# Designing a minibinder for a Rhizobium DUF4304 domain-containing protein

The target is a DUF4304 domain-containing protein from Rhizobium.

Target sequence: MSEIAQKIDEVIKIGLIDLLRLHGFKKGGRNWHRAESDNWLIVNVQASTSNVAAGGKFTINLGVYVTAVELLAGQAAIVGKPMESQATVRERLGVLADGSDSWWTIEQSSDLNAIAADLGDKMLSLGLPWLNAHLDISRVAATLENTPSLRAVSAAFLAGDRDGAIKRLRAAADSRPSAQEHFARWAAHNGVAI

Starting binder sequence: GKKKRLRIIREGQKELEKLRGTRGNSYDRVKGALRVASRTKNARIAKILLIRALRIAIDLAKAAGKSPKVLKKLLKEALQ

Predicted starting complex, target first:
């Protein structure tokens, strides 16, 4: 393991391990999961593939897997914990903090305690609230509003916004004319006329 | 209520067993959806999942050349 990779692991240990455990997460490698009924909150550490001995960087990926939305969108029920890439909604902690895809930079001379404190503070004040907010299906529907997908349709429908779901379904179908039968089948299975 | 929905789910699971081996992702998806509907505490979400699962199961039965009659009865009950 490189010296930079060890420094990243140290920052993660100081900044996140106890914080996430206290908030009900269980760690597996560079992933944390918390089950909430049939849903999952996911935290993932992603290190840059460009890390070298002189320096490197990492980011934190956040995900919420919403089982009802995924099932209604046509996915099979998962067995075990979902990967972060399977999450219904995803966001990076740096984007929540800075409005752009910022990463934590680690160098040989970095103050690891200061970086870990910043990481922990942002996880506590921004990351955990974002994760918990997306246990609400109406919030999931809002986050997905500009994404033409069956997830976005399904979230609106489950939130009780039938008209919004129909609008999203039409928009998704218009954006992918070759997949019209796919969207018509969703409509038929949910008793929706389009 | 909840008791009626759980009965419909159990009967739907029994009908789905008769479709085992009639291939594709649809069988597993209906099986998983019925299981999740039975565990879900939110009645509105459970009903939505159940109705959709029954409609897919009806399609599966038709594609397998088998009678969807019992599944259609269950769907009618779930919609009430």
């Amino acid at each position: 393991m490189s010296e930079i990779a060890q420094k990243i692991d140290e920052v993660i240990k100081i900044g996140l391990i106890d914080l996430l455990r206290l908030h009900g997460f269980k760690k597996g490698g560079r992933n944390w999961h918390r089950a909430e009924s049939d849903n999952w909150l996911i935290v993932n550490v992603q290190a840059s593939t460009s890390n070298v001995a002189a320096g490197g960087k990492f980011t934190i990926n956040l995900g919420v897997y919403v089982t009802a939305v995924e099932l209604l969108a046509g996915q099979a029920a998962i067995v075990g914990k979902p990967m972060e890439s399977q999450a219904t909604v995803r966001e990076r902690l740096g984007v929540l903090a800075d409005g752009s895809d910022s990463w934590w930079t680690i160098e040989q001379s970095s103050d690891l305690n200061a970086i870990a404190a910043d990481l922990g503070d942002k996880m506590l004040s921004l990351g955990l609230p974002w994760l918990n907010a997306h246990l609400d299906i109406s919030r999931v529907a809002a986050t997905l509003e500009n994404t033409p997908s069956l997830r976005a349709v399904s979230a609106a429908f489950l939130a009780g916004d039938r008209d919004g779901a129909i609008k999203r379904l039409r928009a998704a179908a218009d954006s992918r004319p070759s997949a019209q039968e796919h969207f018509a089948r969703w409509a038929a299975h949910n008793g929706v006329a389009i | 209520g909840k008791k009626k929905r759980l009965r419909i789910i159990r009967e739907g699971q029994k009908e789905l067993e008769k479709l085992r081996g009639t291939r594709g992702n649809s069988y597993d998806r209906v099986k998983g959806a019925l299981r999740v509907a039975s565990r879900t505490k939110n009645a509105r979400i459970a009903k939505i999942l159940l109705i959709r699962a029954l409609r897919i199961a009806i399609d599966l039965a038709k594609a397998a050349g088998k009678s969807p009659k019992v599944l259609k009865k269950l769907l009618k009950e779930a919609l009430q």

Every structure here is a computer model, and every effect on binding is predicted from those models rather than measured.

## 1. V36A/R44G

Q: The starting binder is the template, the best design so far. Its V36 (helix 2) rests against target T67 and L71, and its R44 (helix 3) hydrogen-bonds to the backbone of target L158. How does V36A/R44G bind by comparison?

A: It is predicted to bind far more weakly, with no reliable placement on the target. Alanine offers less nonpolar surface, while glycine removes a hydrogen-bonding side chain and may loosen the helix. Either could be responsible.

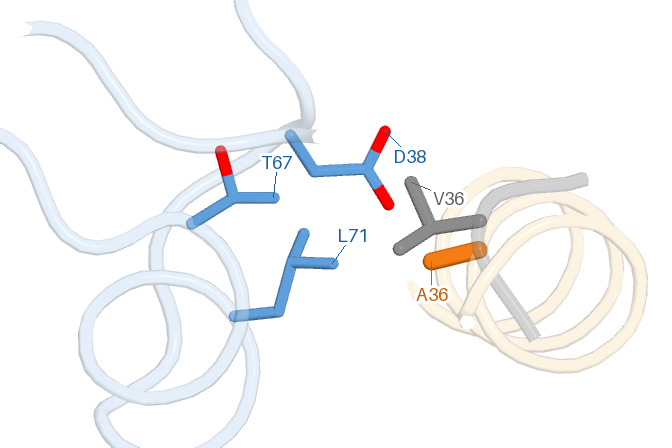
V36A near target D38, T67 and L71, with old side chains gray, new ones orange and target residues blue. Here and below, any dashes link polar atoms that lie close in one sampled model; the text counts only contacts that most of the models share.

## 2. I48V/L49F

Q: On binder helix 3, I48 nestles against target L72, F157 and L158, and L49 against target A68 and L71. Does I48V/L49F at least match the template?

A: No, its predicted binding falls far short, and the docking is uncertain. Both replacements are hydrophobic, so shape may be the problem: a rigid phenyl ring might not fit where leucine does.

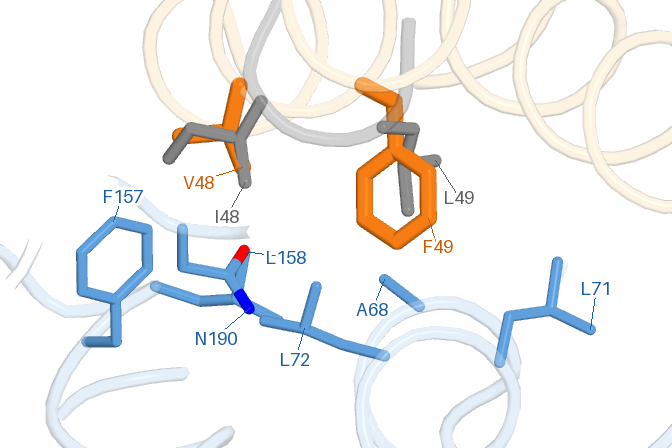
I48V/L49F among target A68, L71, L72, F157 and L158.

## 3. R35H/R39E

Q: On binder helix 2, R35 grazes target A77 and R39 forms a salt bridge with target D38. Is binding preserved in R35H/R39E?

A: No, predicted binding is reduced. Neither new residue holds a lasting contact, and binder L49 loses target A68. Glutamate puts a negative charge near target D38, which plausibly turns attraction into repulsion.

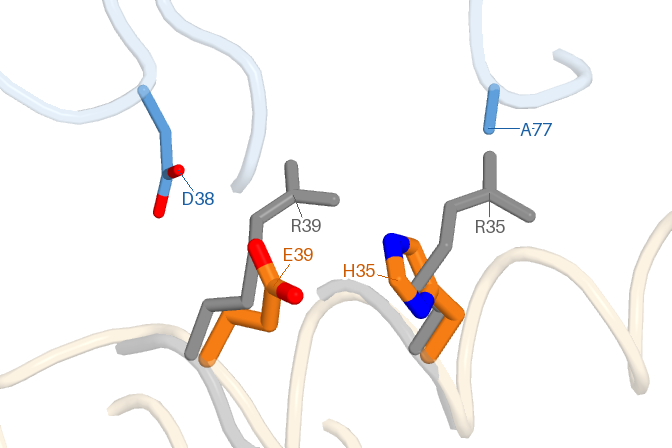
R35H/R39E with target D38 and A77.

## 4. R52V/R55F

Q: Binder R52 and R55, on helix 3, lie against target L72 and H189 and hydrogen-bond to the backbones of target L71 and H189, respectively. What does R52V/R55F do to binding?

A: Neutral, by prediction, so the template stays. V52 touches target L72, H189 and N190, and F55 leans on target H189. Nonpolar packing, along with shifted contacts elsewhere, may make up for the lost hydrogen bonds.

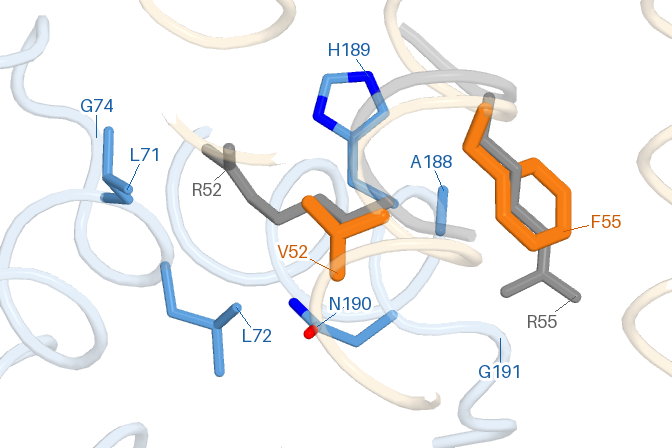
R52V/R55F near target L71, L72, H189 and N190.

## 5. A33V/I48V/D59N

Q: Binder A33 (helix 2) just reaches target L71, I48 meets target L72, F157 and L158, and D59 (helix 3) hydrogen-bonds to target H189. Would A33V/I48V/D59N mature affinity?

A: No, it erodes predicted affinity. V33 packs against target L71 and V48 keeps isoleucine's partners, but N59 only brushes target H189. Binder R55 also loses its hydrogen bond there, so a looser hold on that histidine may contribute.

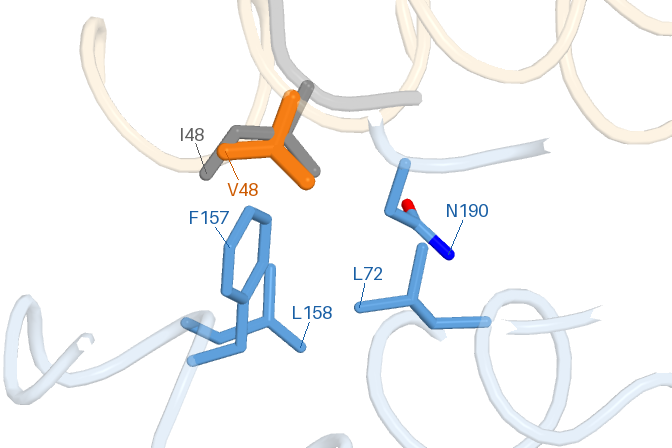
I48V beside target L72, F157, L158 and N190.

## 6. L49Y/R55D

Q: Binder L49 sits against target A68 and L71, while R55 packs against and hydrogen-bonds to target H189. Would L49Y/R55D make the binder better?

A: Probably not; it looks far worse, and the model finds no dependable binding arrangement. Tyrosine may crowd the space at position 49, and the short, charged aspartate may be a poor partner for the histidine's ring and backbone.

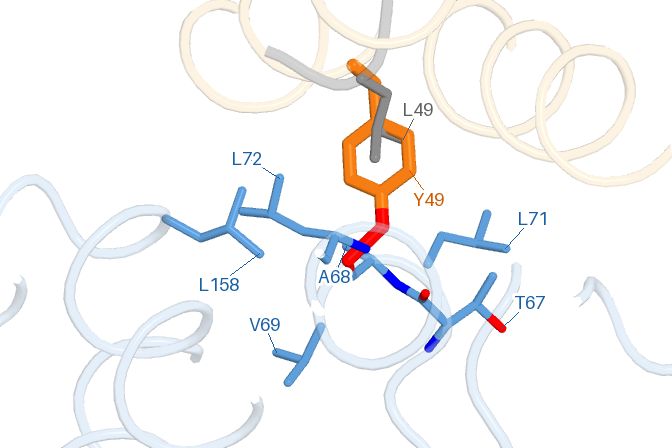
L49Y with target T67, A68, L71 and L72.

## 7. I45Q/D59P

Q: On binder helix 3, I45 contacts target L158 and D59 hydrogen-bonds to target H189. How does I45Q/D59P compare with the template?

A: It is expected to bind much more weakly. Q45 still reaches target L158, but brings a polar amide to a hydrophobic surface. P59 makes no persistent contact, and proline, lacking a backbone NH, probably distorts the helix. Binder R55 loses its hydrogen bond too.

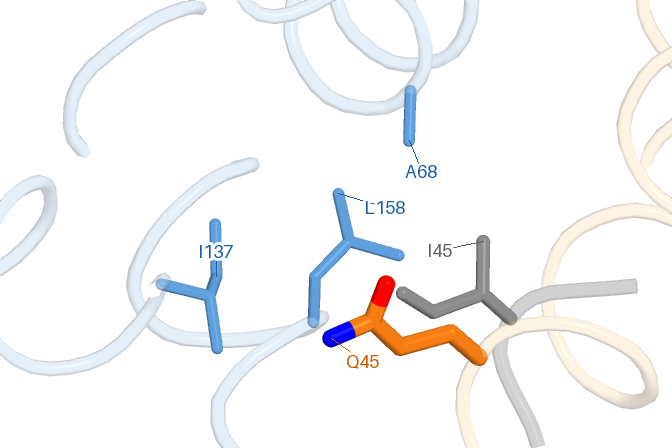
I45Q near target A68, I137 and L158.

## 8. E17K/N25H/R29Q

Q: Binder E17 (helix 1) and N25 (helix 2) have no stable target contacts. R29 (helix 2) hydrogen-bonds to the backbone of target G74 and lies along target Q75 and A76. Is E17K/N25H/R29Q at least as good as the template?

A: Yes, it surpasses it in predicted binding and becomes the template. H25 hydrogen-bonds to the target G74 backbone and packs against target Q75. Q29 keeps its bond to target G74 but gives up the packing, and K17 makes no steady contact. Histidine's new hold on this loop is a likely benefit, though it is not tested alone.

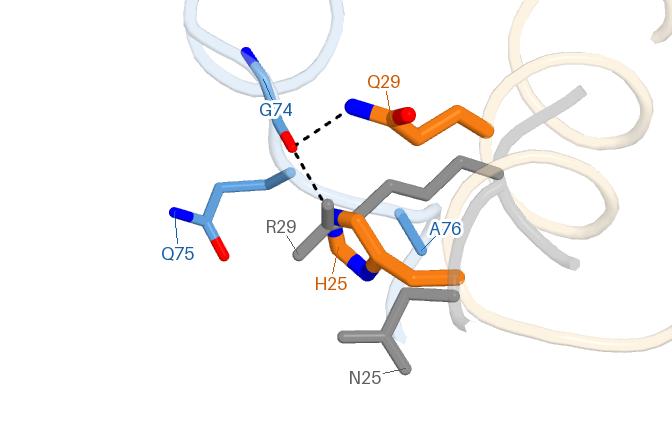
N25H/R29Q beside target G74, Q75 and A76.

## 9. I48V/R55Y

Q: In the new template, I48 still meets target L72, F157 and L158, and R55 packs against target H189 and bonds to its backbone. Does I48V/R55Y preserve binding?

A: Yes, predicted binding is essentially preserved, and the template is kept. V48 retains the same partners, while Y55 lies against target H189 and G191. Valine seems tolerable here, which casts more suspicion on the accompanying replacements in mutants 2 and 5.

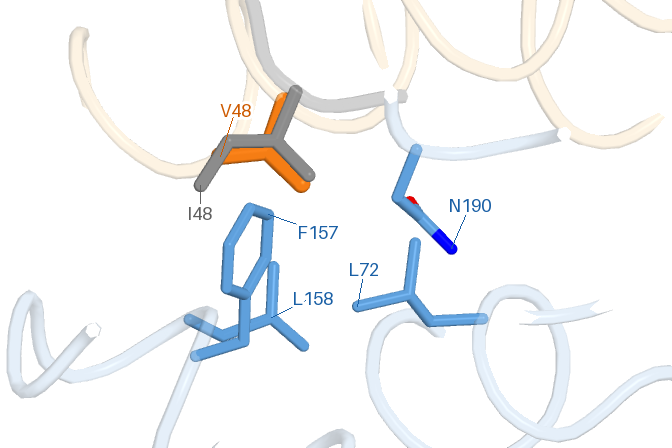
I48V against target L72, F157, L158 and N190.

## 10. R44Y/I48L

Q: Binder R44 now rests on target G160, and I48 spans target L72, F157 and L158. What is the effect of R44Y/I48L?

A: Negative, according to the model. Y44 hydrogen-bonds to the backbone of target F157 and touches target L158 and G160. However, L48 misses target L72, and binder L49 loses target A68. Leucine branches farther from the backbone than isoleucine or valine and may fit this patch less well.

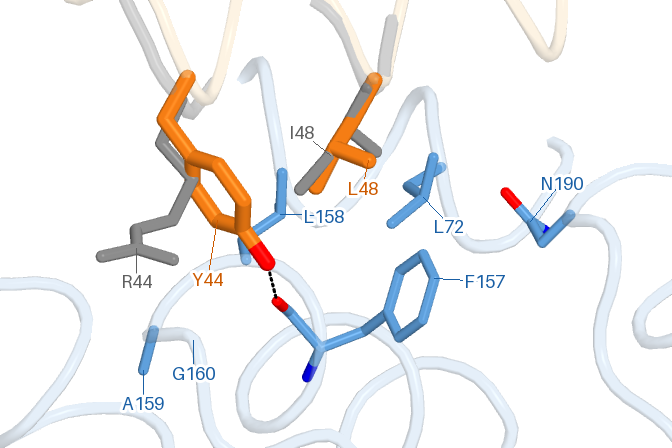
R44Y/I48L with target L72, F157, L158 and G160.

## 11. D28R/L49Q/R52A

Q: Binder D28 (helix 2) skims target A76 and A77, L49 contacts target A68, and R52 contacts target L72. Is D28R/L49Q/R52A affinity-maturing?

A: No, predicted affinity drops sharply, and the binder docks differently. Q49 meets target D18, A52 lightly touches target L19, L22, H23 and L124, and R28 has no lasting partner. A polar residue at position 49 may undermine the hydrophobic fit at the original site.

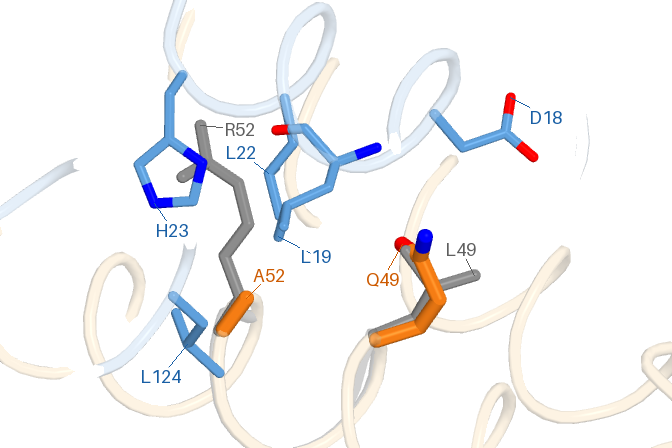
L49Q/R52A, with template and mutant overlaid, near target D18, L19, L22, H23 and L124.

## 12. D28E/Q29K/I45L

Q: Binder D28 brushes target A76 and A77, Q29 bonds to the target G74 backbone, and I45 lies against target I137 and L158. Would D28E/Q29K/I45L improve the binder?

A: Probably not; its predicted binding is far worse. K29 bonds to and packs against target G74, but E28 finds no steady partner and L45 loses target I137. Binder H25 lets go of target G74 and Q75, and R44 of target G160. Disturbing both regions together may explain the drop.

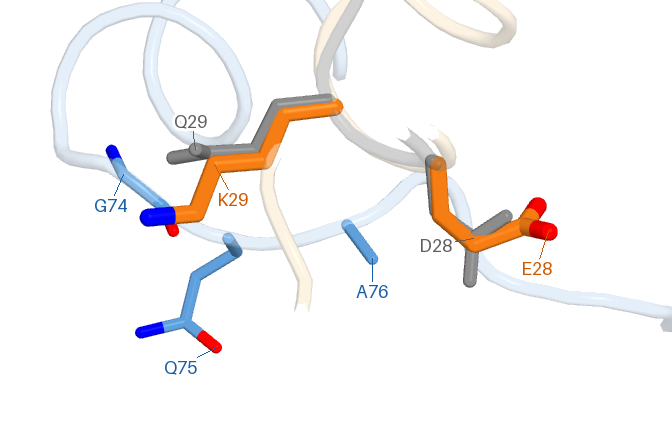
D28E/Q29K beside target G74, Q75 and A76.

## 13. A33L/R44E/I45V

Q: Binder A33 grazes target L71, R44 touches target G160, and I45 contacts target I137 and L158. How does A33L/R44E/I45V bind relative to the template?

A: Far more weakly, the model predicts. L33 packs against target L71, but E44 makes no stable contact and V45 keeps only target L158. Glutamate cannot donate hydrogen bonds to backbone carbonyls as arginine can, and valine shortens the hydrophobic reach. Both may matter.

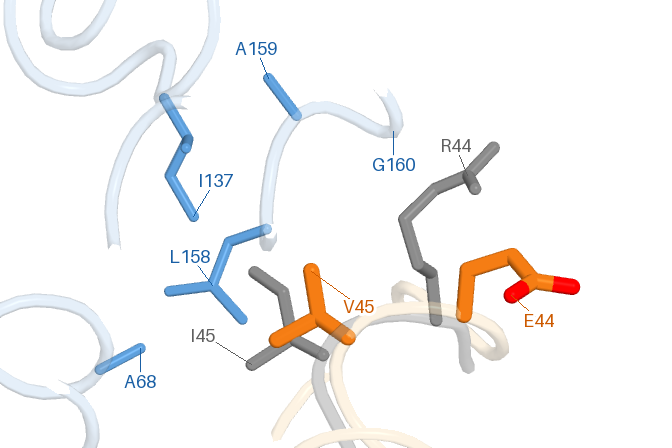
R44E/I45V near target I137, L158, A159 and G160.

## 14. I45V/L49R

Q: Binder I45 rests against target I137 and L158, and L49, a helical turn away, against target A68. Does I45V/L49R meet the template's standard?

A: No, it falls far short in predicted binding and has no convincing docked position. Arginine would push a bulky, charged group into a nonpolar patch, which is probably costly, and the smaller valine may add to the loss.

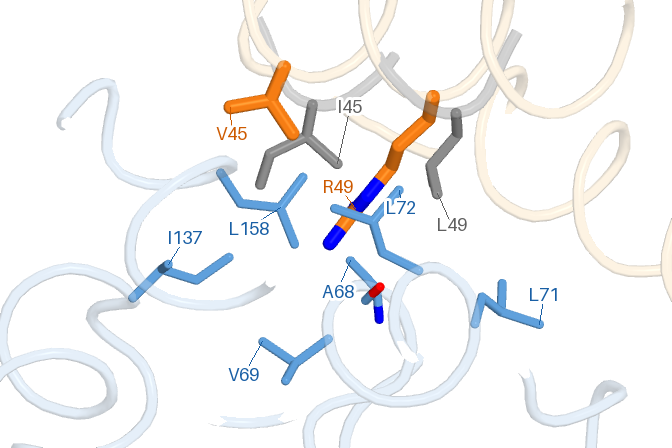
I45V/L49R laid onto the template's pose, with target A68, L71, L72, I137 and L158.

## 15. Q29R/A33M

Q: On binder helix 2, Q29 hydrogen-bonds to the target G74 backbone and A33 only just meets target L71. Is binding preserved in Q29R/A33M?

A: Preserved and improved, by prediction, so this becomes the template. The restored R29 hydrogen-bonds to the backbones of target L71 and L72 and lies along target L71, G74, Q75 and A76. M33 packs against target L71, and binder R35 gains a salt bridge to target D38. Arginine suits the carbonyls exposed at a helix end, and flexible methionine may fill the space beside it.

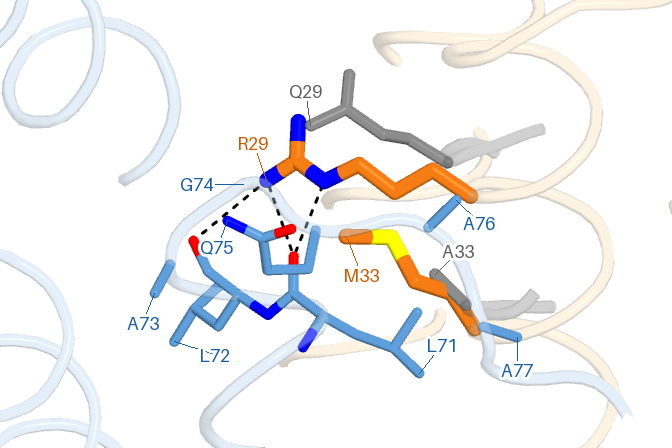
Q29R/A33M with target L71, L72, G74, Q75 and A76.

## 16. D28N/R39D/L49Y

Q: Binder D28 skims target A76 and A77, R39 packs and forms a salt bridge with target D38, and L49 contacts target A68. Would D28N/R39D/L49Y make a better binder?

A: Probably not; predicted binding looks much worse, with no trustworthy placement. Likely charge repulsion from target D38 and crowding at position 49 echo earlier mutants, but their effects cannot be separated.

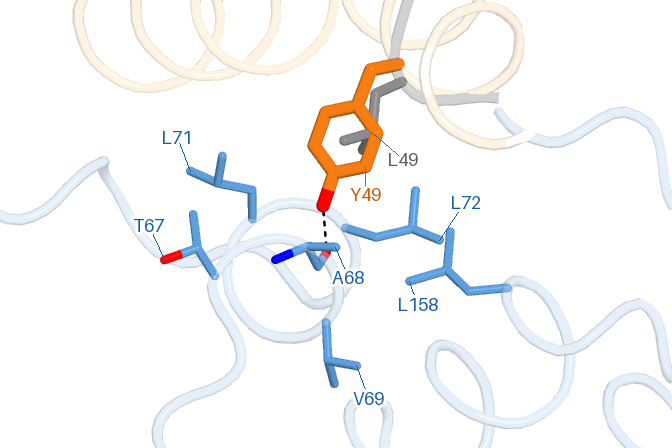
L49Y near target T67, A68, L71 and L72.

## 17. R52A/R55T

Q: Binder R52 now packs against target L72 and H189 and hydrogen-bonds to the latter, while R55 bonds to that histidine's backbone. Would R52A/R55T mature affinity?

A: Yes, it raises predicted affinity and is carried forward. A52 only brushes target L72, H189 and N190, and T55 rests on target H189. Binder M33 and L49 both gain target L72, and R44 bonds to the target L158 backbone. Removing the long arginines may let the helices settle closer. This also suggests that R52A was not the main problem in mutant 11.

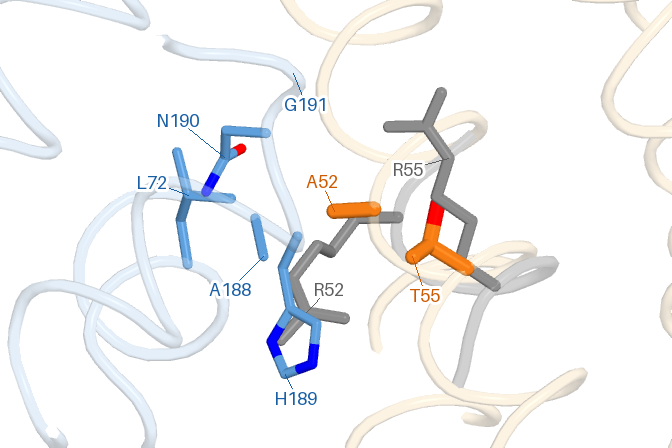
R52A/R55T beside target L72, H189 and N190.

## What this target wants from a binder

The best design is mutant 17, predicted to bind far better than the start. It carries E17K/N25H/A33M/R52A/R55T, with R29 restored, and its interface is modelled with confidence.

Final binder sequence: GKKKRLRIIREGQKELKKLRGTRGHSYDRVKGMLRVASRTKNARIAKILLIAALTIAIDLAKAAGKSPKVLKKLLKEALQ

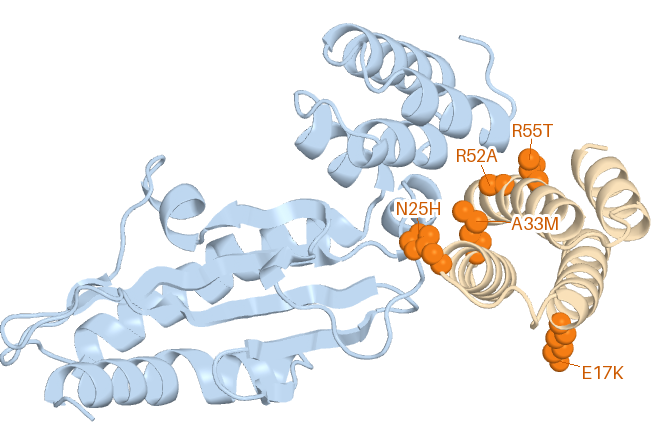
The whole final complex, with the target pale blue, the binder pale orange and side chains that differ from the start as orange spheres.

The predictions favor an aliphatic core, with binder M33, V36, I45, I48 and L49 covering target A68, L71, L72, F157 and L158. Valine appears tolerable at binder position 48, but every mutant altering I45 or L49 fares far worse, always alongside other replacements.

Around that core, they favor hydrogen-bond donors for the target's backbone: binder H25 for target G74, R29 for target L71 and L72, and R44 for target L158. Positive charges at binder positions 35 and 39 pair with target D38. Near target H189, the best design combines small A52 and T55 with packing from I56, and the starting arginines appear dispensable.

The predictions argue against aromatic, polar or charged residues at binder position 49, acids at 39, 44 or 55, and glycine at 44 or proline at 59 within helix 3. Because the replacements come in groups, each of these preferences remains an inference.